Q: The target is an RNA polymerase III subunit Rpc25 domain-containing protein from Rhabditida.

Target sequence: MFILSLLRDTVAIKPHQLSSDQQMVIKKRLNERLANKVVPDLGLCICVYDISEIGDSYILPGEGDCRVRVTFRMIVFRPFVDEVIEAKVVGSSRQGLTLSVEFFEDIFVPAEKLPEPHVFEEDGQVWYWEYAQEDGEPPAKLYMDPGKIVRFRTTELIFKDLKPELSQEERKTEKSMEIKGTMASTGLGCVGWWTADDEDEEAVEDEQDEQEIKTEAS

Starting minibinder: MSEEERKAYIAGKMGRAMLESFERQGLSRAELERVGDAMEDVLELRPDVFSRLFPDAYRRFLRAR

Here is the predicted structure of the unmutated complex.
């Protein structure tokens, strides 16, 4: 889900900051530029982990700031292909489900990647898995509606360059990174489907985090 | 902030997922502790970004104040 990536960048710092805590100033500049930003073909940058090398500084003609070449490690959100992740359903349409992991909402599970047989209800714009039950009972309808916590398996990461000619409205709807996933395997889909008849824990609201420890995607 | 308060805001769902991810990649205990320091830098410098990236940890931080 997260990686350390070795990056190089040039940061601008004021001359009086060269003699003070240089590492903190550089970290501040790098986080200002990169935190919560998608780097193409890499992922969503979270924060600077450490600085590996502070290179030579220089001043360009006509500039007041020093330029410093920096080699550093960045914490990056980048799921692996086949990694299983827990997410919240935040959108539902005939095309599929849109998921969210707190800080990232560009996760899509296409309708054909929902558990089979899957049925779309136009009235509520929701999907359900039609689960066969014992003889004499009708099939159960296991809904995947917004607000549910689901497990999906990452199938693909897609990076797109936002073109300069896009309008502001188009830029807000165009995705720079998108995660594609599937729920069409045993153990995927709503987390409650697979924990039935476990102990009815009065869990503290934070106890659900223990379930992430057992992800097999690496 | 107390040492326990630091540990609590790292222990949010995403913070645990991050530490698990790096532990599987073979980071040492000292290197894992630096993950917490890196998150604290973002909280101090850009709390607006931190609250968006780690809303659960941010809520825990606010409650501990």
């Amino acid at each position: 889900m997260f990686i350390l990536s070795l990056l190089r960048d040039t940061v601008a710092i004021k001359p009086h900051q060269l003699s003070s805590d240089q590492q903190m100033v550089i970290k501040k500049r790098l986080n200002e530029r990169l935190a919560n930003k998608v780097v193409p073909d890499l992922g969503l940058c979270i924060c600077v982990y450490d600085i590996s090398e502070i290179g030579d500084s220089y001043i360009l003609p006509g500039e007041g700031d020093c330029r410093v070449r920096v080699t550093f490690r960045m914490i990056v959100f980048r799921p692996f292909v086949d990694e299983v992740i827990e997410a919240k359903v935040v959108g539902s349409s005939r095309q599929g489900l849109t998921l969210s992991v707190e800080f990232f909402e560009d996760i899509f599970v296409p309708a054909e990647k929902l558990p089979e047989p899957h049925v779309f209800e136009e009235d509520g714009q929701v999907w359900y898995w039609e689960y066969a039950q014992e003889d004499g009972e009708p099939p159960a309808k296991l809904y995947m509606d917004p607000g549910k916590i689901v497990r999906f398996r990452t199938t693909e990461l897609i990076f797109k360059d936002l073109k300069p000619e896009l309008s502001q409205e188009e830029r807000k709807t165009e995705k720079s990174m998108e995660i594609k996933g599937t729920m069409a395997s045993t153990g995927l889909g709503c987390v409650g489907w697979w924990t039935a008849d476990d102990e009815d824990e009065e869990a503290v609201e934070d106890e659900q985090d223990e379930q992430e420890i057992k992800t097999e995607a690496s | 902030m107390s040492e326990e308060e630091r540990k609590a805001y790292i222990a949010g769902k995403m913070g645990r997922a991050m530490l698990e991810s790096f532990e599987r990649q073979g980071l040492s205990r000292a290197e894992l502790e630096r993950v917490g320091d890196a998150m604290e830098d973002v909280l101090e410098l850009r709390p607006d970004v931190f609250s968006r990236l780690f809303p659960d940890a941010y809520r825990r931080f606010l409650r501990a104040r």

A: All structures and binding effects discussed here are computed, not measured.

Q: The first candidate is Phe22Ile. In the binder's first helix, Phe22 rests against target Phe2, Ile3, Leu4 and Ile75. Does the variant bind less or more avidly than the starting design?

A: Far less avidly, by prediction. It cannot be placed on the target with confidence, so its contacts are unknown. Isoleucine is hydrophobic too, but its shorter, branched side chain probably cannot cover this patch as the flat ring does. The starting sequence remains the working design.

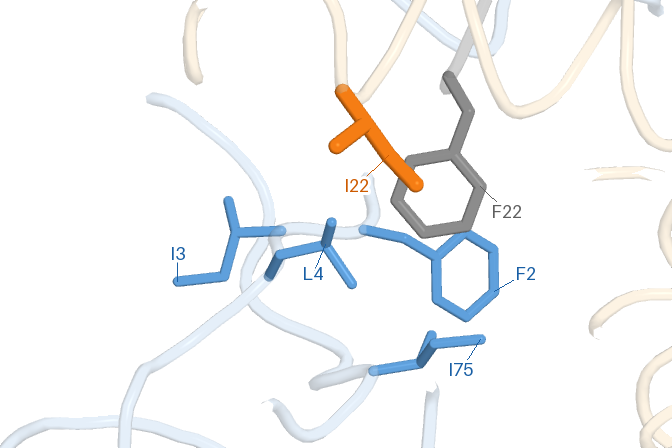
Phe22Ile, with the old side chain in gray, the new one in orange, and target Phe2, Ile3, Leu4 and Ile75 in blue. These views use one predicted model apiece and draw its polar contacts as dashes; the text goes by what most predictions agree on, which may be fewer bonds.

Q: Arg34, in the binder's second helix, lies against target Tyr49 and near the like charge of target Arg73. Evaluate Arg34Ala: better binder, worse binder, or equivalent?

A: Equivalent, as modelled, so Arg34 stays. Alanine still touches target Tyr49. Any relief from charge repulsion may be offset by losing the long side chain.

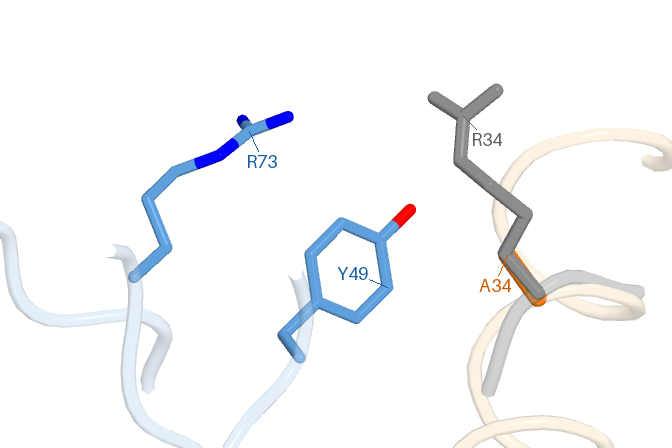
Arg34Ala beside target Tyr49 and Arg73.

Q: Phe22Trp enlarges the ring that meets target Phe2, Ile3, Leu4 and Ile75. Is it neutral as far as binding goes?

A: No, it is predicted to be detrimental and is dropped. The binder sits differently, with tryptophan hydrogen bonding to the backbone of target Phe2 and touching target Ile3, Leu4 and Tyr49, but not Ile75. The larger ring probably does not fit the original arrangement.

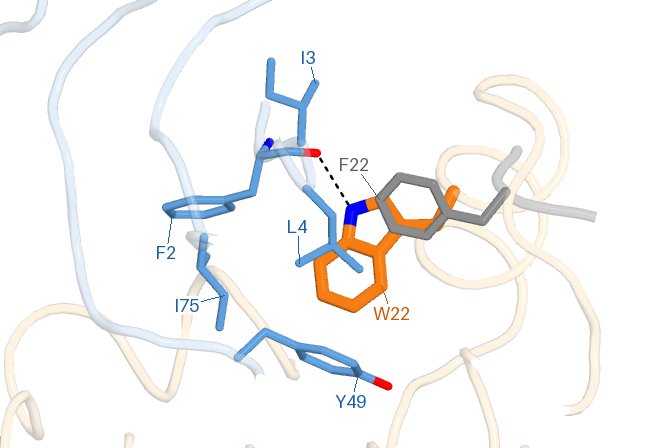
Phe22Trp with target Phe2, Ile3, Leu4, Tyr49 and Ile75, the old binder overlaid on the new pose.

Q: Binder Glu31, in the second helix, hydrogen bonds through its backbone to target Tyr49. Estimate whether Glu31Val improves, impairs, or maintains binding.

A: It likely impairs it, and the predicted loss is large, so Glu31 stays. Valine leans on target Tyr49 without that hydrogen bond, and binder Ser21 gains packing against target Phe2. Losing the negative charge near target Arg73 may be the cost.

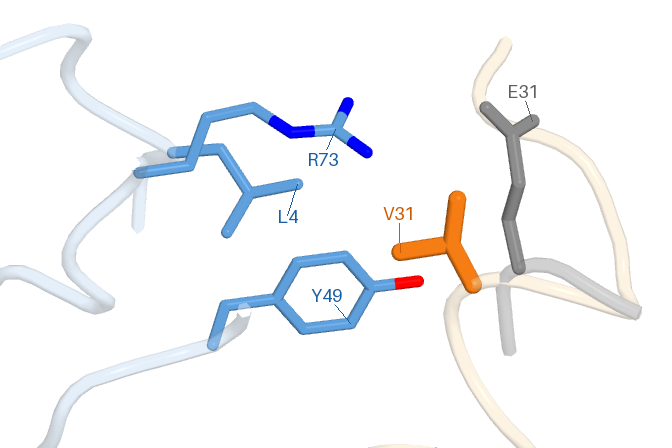
Glu31Val among target Leu4, Tyr49 and Arg73.

Q: Phe22Ala removes the ring that contacts target Phe2, Ile3, Leu4 and Ile75. Does this candidate bind less or more avidly than the working design?

A: Far less avidly, the prediction says, and no reliable bound arrangement emerges. A methyl group presumably leaves the hydrophobic patch uncovered. Phe22 is kept: with smaller and larger replacements all losing, its size and shape both seem to matter.

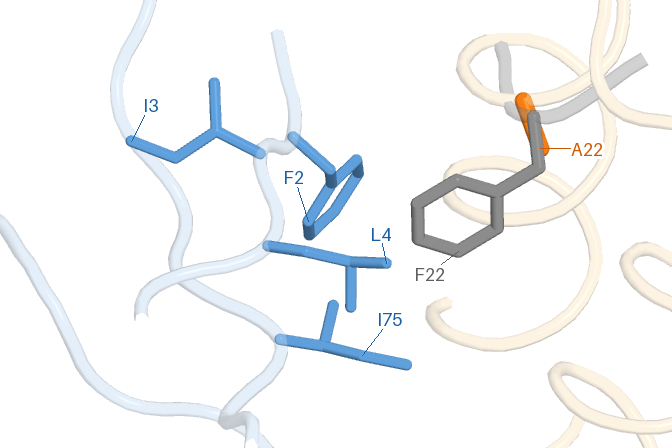
Phe22Ala with target Phe2, Ile3, Leu4 and Ile75.

Q: Asp41, in the binder's second helix, forms a salt bridge with target Lys27. Is Asp41Thr a better binder, a worse binder, or equivalent?

A: A worse binder by prediction, so it is set aside. The binder shifts, and threonine only grazes target Lys27, Asn31 and Cys47. A neutral hydroxyl is probably a poor substitute for the charge pair.

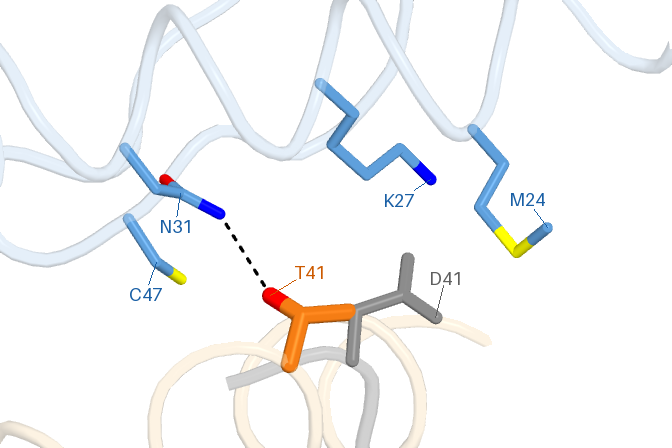
Asp41Thr near target Met24, Lys27, Asn31 and Cys47.

Q: Met14, in the binder's first helix, sits against target Glu102 and Phe103. Is Met14Lys a neutral mutation for binding?

A: No, it is computed to be detrimental, and Met14 stays. Lysine keeps both contacts, adds target Val101 and forms a salt bridge with target Glu102. That bridge may not repay the cost of stripping water from a charge among hydrophobic neighbors.

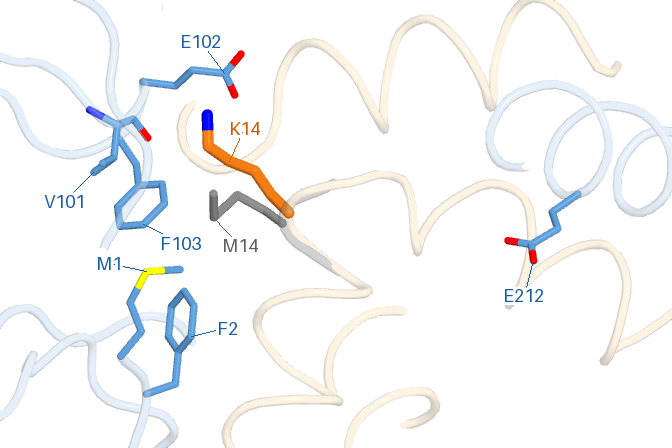
Met14Lys with target Met1, Phe2, Val101, Glu102 and Phe103.

Q: Binder Leu45, in the second helix, touches target Lys28. Would you estimate that Leu45Gln improves, impairs, or maintains binding?

A: It is predicted to improve it, and Gln45 enters the working design. Glutamine still touches target Lys28, while binder Gln25 gains contact with target Phe80. An amide plausibly suits the polar surroundings of target Lys27, Lys28 and Asn31 better than leucine does.

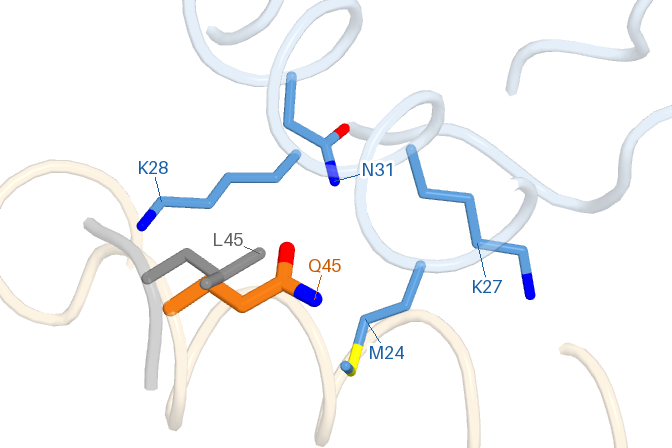
Leu45Gln beside target Met24, Lys27, Lys28 and Asn31.

Q: Arg52, in the binder's third helix, just brushes target Asn36 and Phe103. Does Arg52Leu bind less or more avidly than the working design?

A: About equally avidly, as modelled, and it is not adopted. Leucine only skims target Asn36, and the binder shifts. Binder Ser21 gains packing with target Phe2, binder Val42 meets target Asn31, and binder Gln45 hydrogen bonds to that asparagine. Binder Met14 and Phe54 lose target Met1 and Ile46, respectively, so gains and losses may cancel.

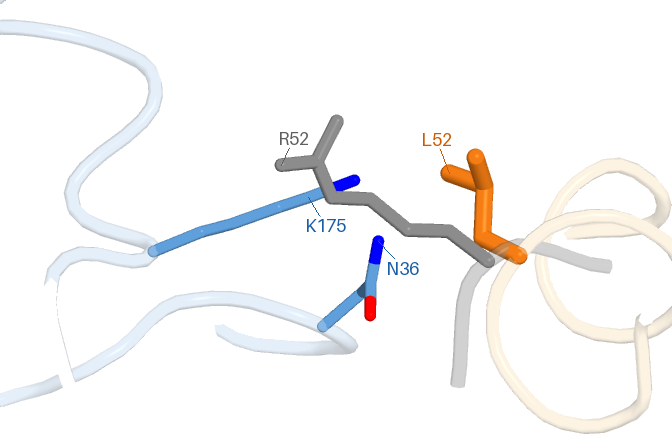
Arg52Leu with target Asn36 and Lys175, the old binder overlaid on the new pose.

Q: Binder Arg60, also in the third helix, has no lasting target contact. Evaluate Arg60Tyr: better, worse, or equivalent?

A: Equivalent in predicted binding, so Arg60 stays. Tyrosine finds no stable partner either, which may be why. Binder Arg34 gains a hydrogen bond to target Tyr49, and binder Gln45 and Arg46 gain them to target Asn31, while binder Leu53 loses target Asn36.

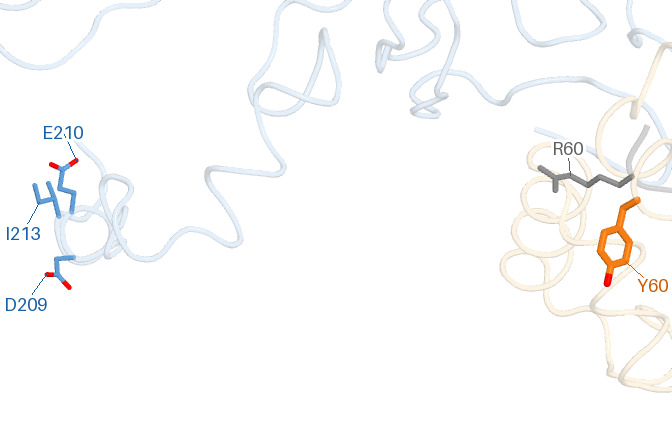
Arg60Tyr with target Asp209, Glu210 and Ile213.

Q: Glu31Tyr replaces the glutamate whose backbone hydrogen bonds to target Tyr49. Is that neutral for binding?

A: No, it is predicted to be strongly detrimental, and Glu31 is retained. Tyrosine keeps the backbone bond and also lies against target Tyr49. Binder Ser21 gains packing with target Phe2, while binder Met14 loses target Glu102. Since valine and tyrosine both lose heavily, one without the bond and one with it, the glutamate side chain itself seems important, perhaps for its charge.

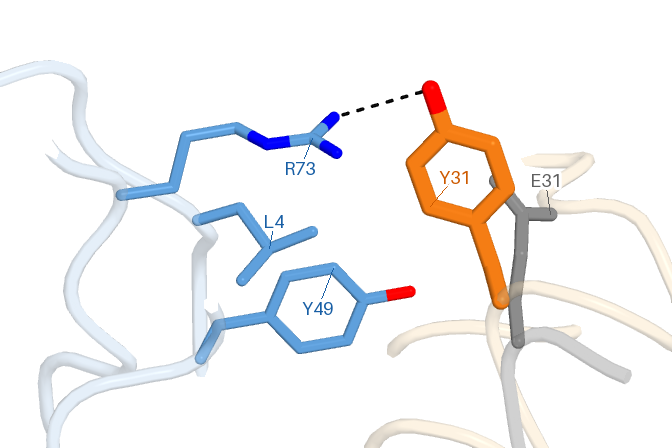
Glu31Tyr among target Leu4, Tyr49 and Arg73.

Q: Ala38, in the binder's second helix, lightly touches target Cys47, Val48, Tyr49 and Ile75. Estimate whether Ala38Gly improves, impairs, or maintains binding.

A: It is expected to impair it, so Ala38 stays. Glycine grazes only target Cys47 and Val48. Binder Arg46 gains target Glu32, and binder Gln25 loses target Phe80. The methyl group may fill a small gap, and glycine also tends to loosen helices.

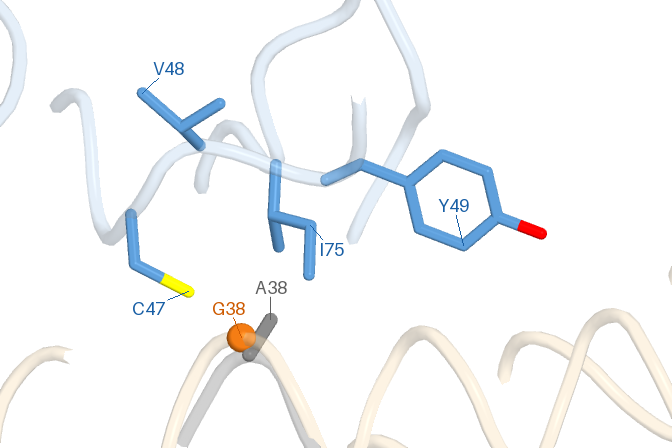
Ala38Gly facing target Cys47, Val48, Tyr49 and Ile75.

Q: One helical turn along, binder Val42 contacts target Cys47. Does Val42Leu bind less or more avidly than the working design?

A: More avidly, by prediction, and it is carried forward. Leucine reaches target Asn31 as well as Cys47. Binder Gln45 gains a hydrogen bond to target Asn31, and binder Val49 meets target Ala35. The longer side chain probably fills the space better, and leucine favors helices more than valine does.

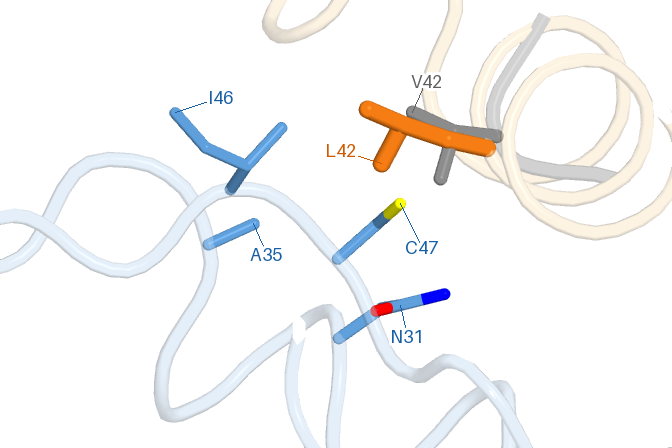
Val42Leu with target Asn31, Ala35, Ile46 and Cys47.

Q: Gly15, in the binder's first helix, makes no consistent target contact. Is Gly15Ala a better binder, a worse binder, or equivalent?

A: A better binder, as computed, so Ala15 joins the working design. Alanine makes no consistent contact either, and binder Met18 and Asp41 lose packing with target Ile75 and Lys27, respectively. The contacts do not explain the gain, though a steadier helix might.

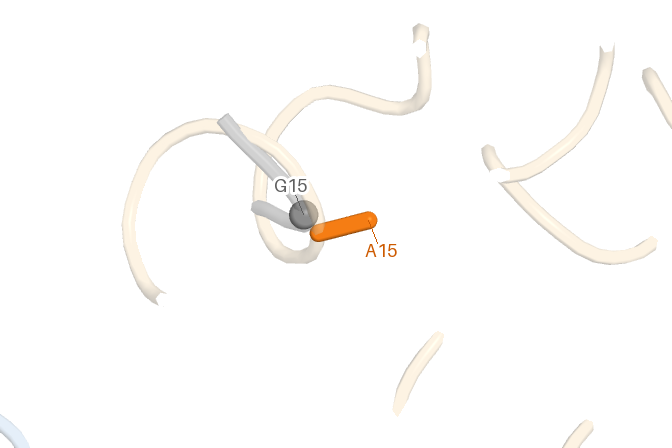
Gly15Ala, with no target residue near enough to draw.

Q: Binder Gln45 now touches target Lys28 and hydrogen bonds to target Asn31. Is the reversion Gln45Leu neutral for binding?

A: No, the prediction is that it is highly detrimental, and Gln45 stays. Leucine contacts target Met24, Lys27 and Lys28 but cannot make the hydrogen bond. Among other changes, binder Met14 loses target Met1 and Phe103, while binder Phe54 gains that phenylalanine. Both directions of this swap suggest that the site prefers a polar side chain.

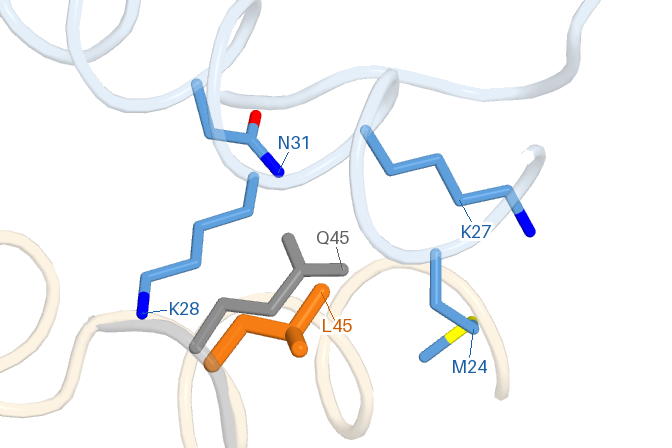
Gln45Leu beside target Met24, Lys27, Lys28 and Asn31.

Q: Phe61, in the binder's third helix, has no regular partner on the target. Estimate whether Phe61Ala improves, impairs, or maintains binding.

A: It likely impairs it, according to the prediction, so Phe61 is kept. Alanine has no partner either. Binder Arg46 gains a hydrogen bond to the backbone of target Glu32, but binder Leu42 and Leu53 lose target Asn31 and Asn36, respectively. The ring may support the binder's own fold.

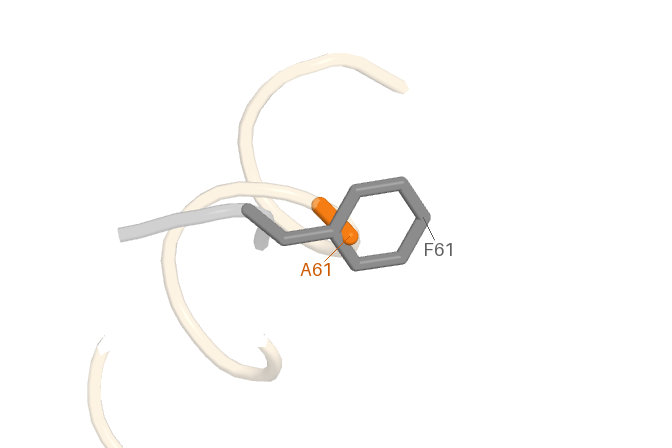
Phe61Ala, with no target residue within drawing range.

Q: Binder Pro55, in the third helix, rests on target Glu102. Does Pro55Leu bind less or more avidly than the working design?

A: More avidly, as modelled, and it is adopted. Leucine itself has no persistent target contact, but the binder shifts. Its Glu3 forms a salt bridge with target Lys88, and its Arg6 touches target Gly147 and hydrogen bonds to that backbone. Binder Asp41, Gln45 and Val49 lose their links to target Met24, Asn31 and Ala35, respectively. Removing proline may relax the third helix and let the binder settle differently.

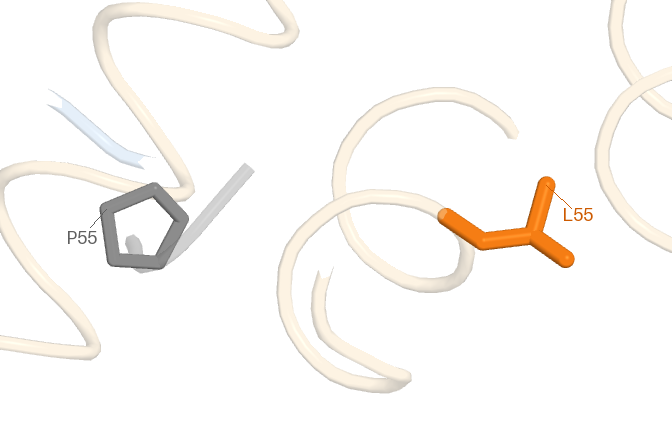
Pro55Leu, with the old binder overlaid on the new pose and no target residue close enough to draw.

Q: Binder Gly12, in the first helix, has no sustained target contact. Evaluate Gly12Glu: better binder, worse binder, or equivalent?

A: Equivalent, by prediction, so Gly12 stays. Glutamate does not engage the target either, and binder Arg34 loses its hydrogen bond to target Tyr49. Replacing a helical glycine apparently does not always help.

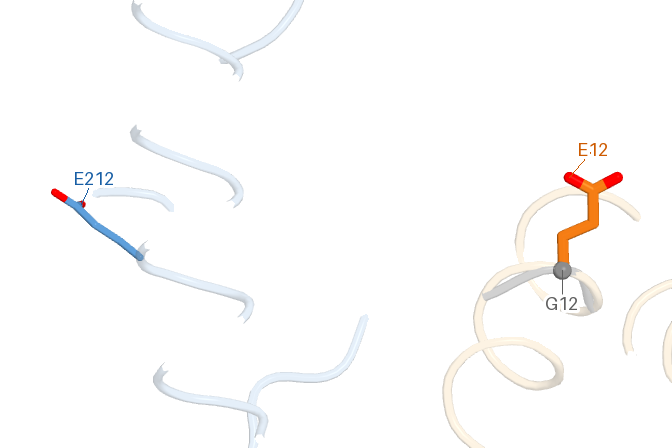
Gly12Glu with target Glu212.

Q: Which design is best overall?

A: The one carrying Gly15Ala, Val42Leu, Leu45Gln and Pro55Leu. It is predicted to bind far better than the start, and its interface is modelled with confidence.

Final sequence: MSEEERKAYIAGKMARAMLESFERQGLSRAELERVGDAMEDLLEQRPDVFSRLFLDAYRRFLRAR

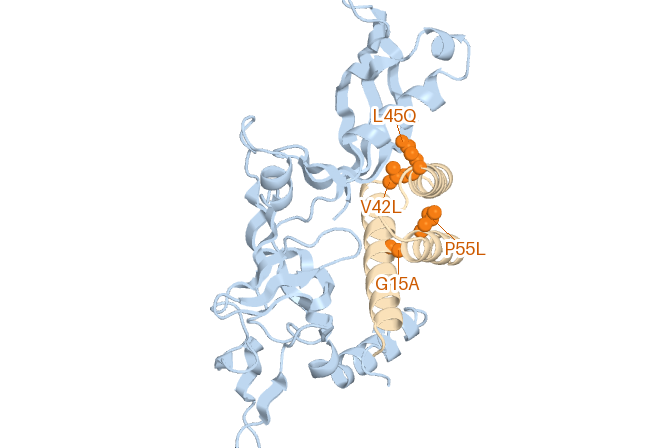
The final complex, with the target in pale blue, the binder in pale orange, and side chains that differ from the start as orange spheres.

Q: What does this target want from a binder?

A: The predictions favor hydrophobic anchors on the binder's first helix: phenylalanine at 22 against target Phe2, Ile3, Leu4 and Ile75, and methionine at 14 among target Met1, Phe2, Phe77, Val101 and Phe103. In the final model, binder Glu3 and Lys13 add salt bridges to target Lys88 and Glu86, though no candidate tests them.

On the binder's second helix, they favor glutamate at 31 near target Tyr49 and Arg73, alanine over glycine at 38, and leucine at 42 against target Asn31, Ile46 and Cys47. The neighboring polar surface prefers polar partners: aspartate at 41 for target Lys27, and glutamine at 45, which ends up hydrogen bonded to the backbone of target Lys28. Binder Ala15, Leu55 and Phe61 are favored without steady target contact, probably through their effect on the fold.

The predictions argue against resizing the ring at binder position 22, putting lysine at 14, removing the acids at 31 and 41, or placing leucine at 45. They also caution against judging by contacts alone, since a mutation can add a salt bridge or more packing and still weaken modelled binding.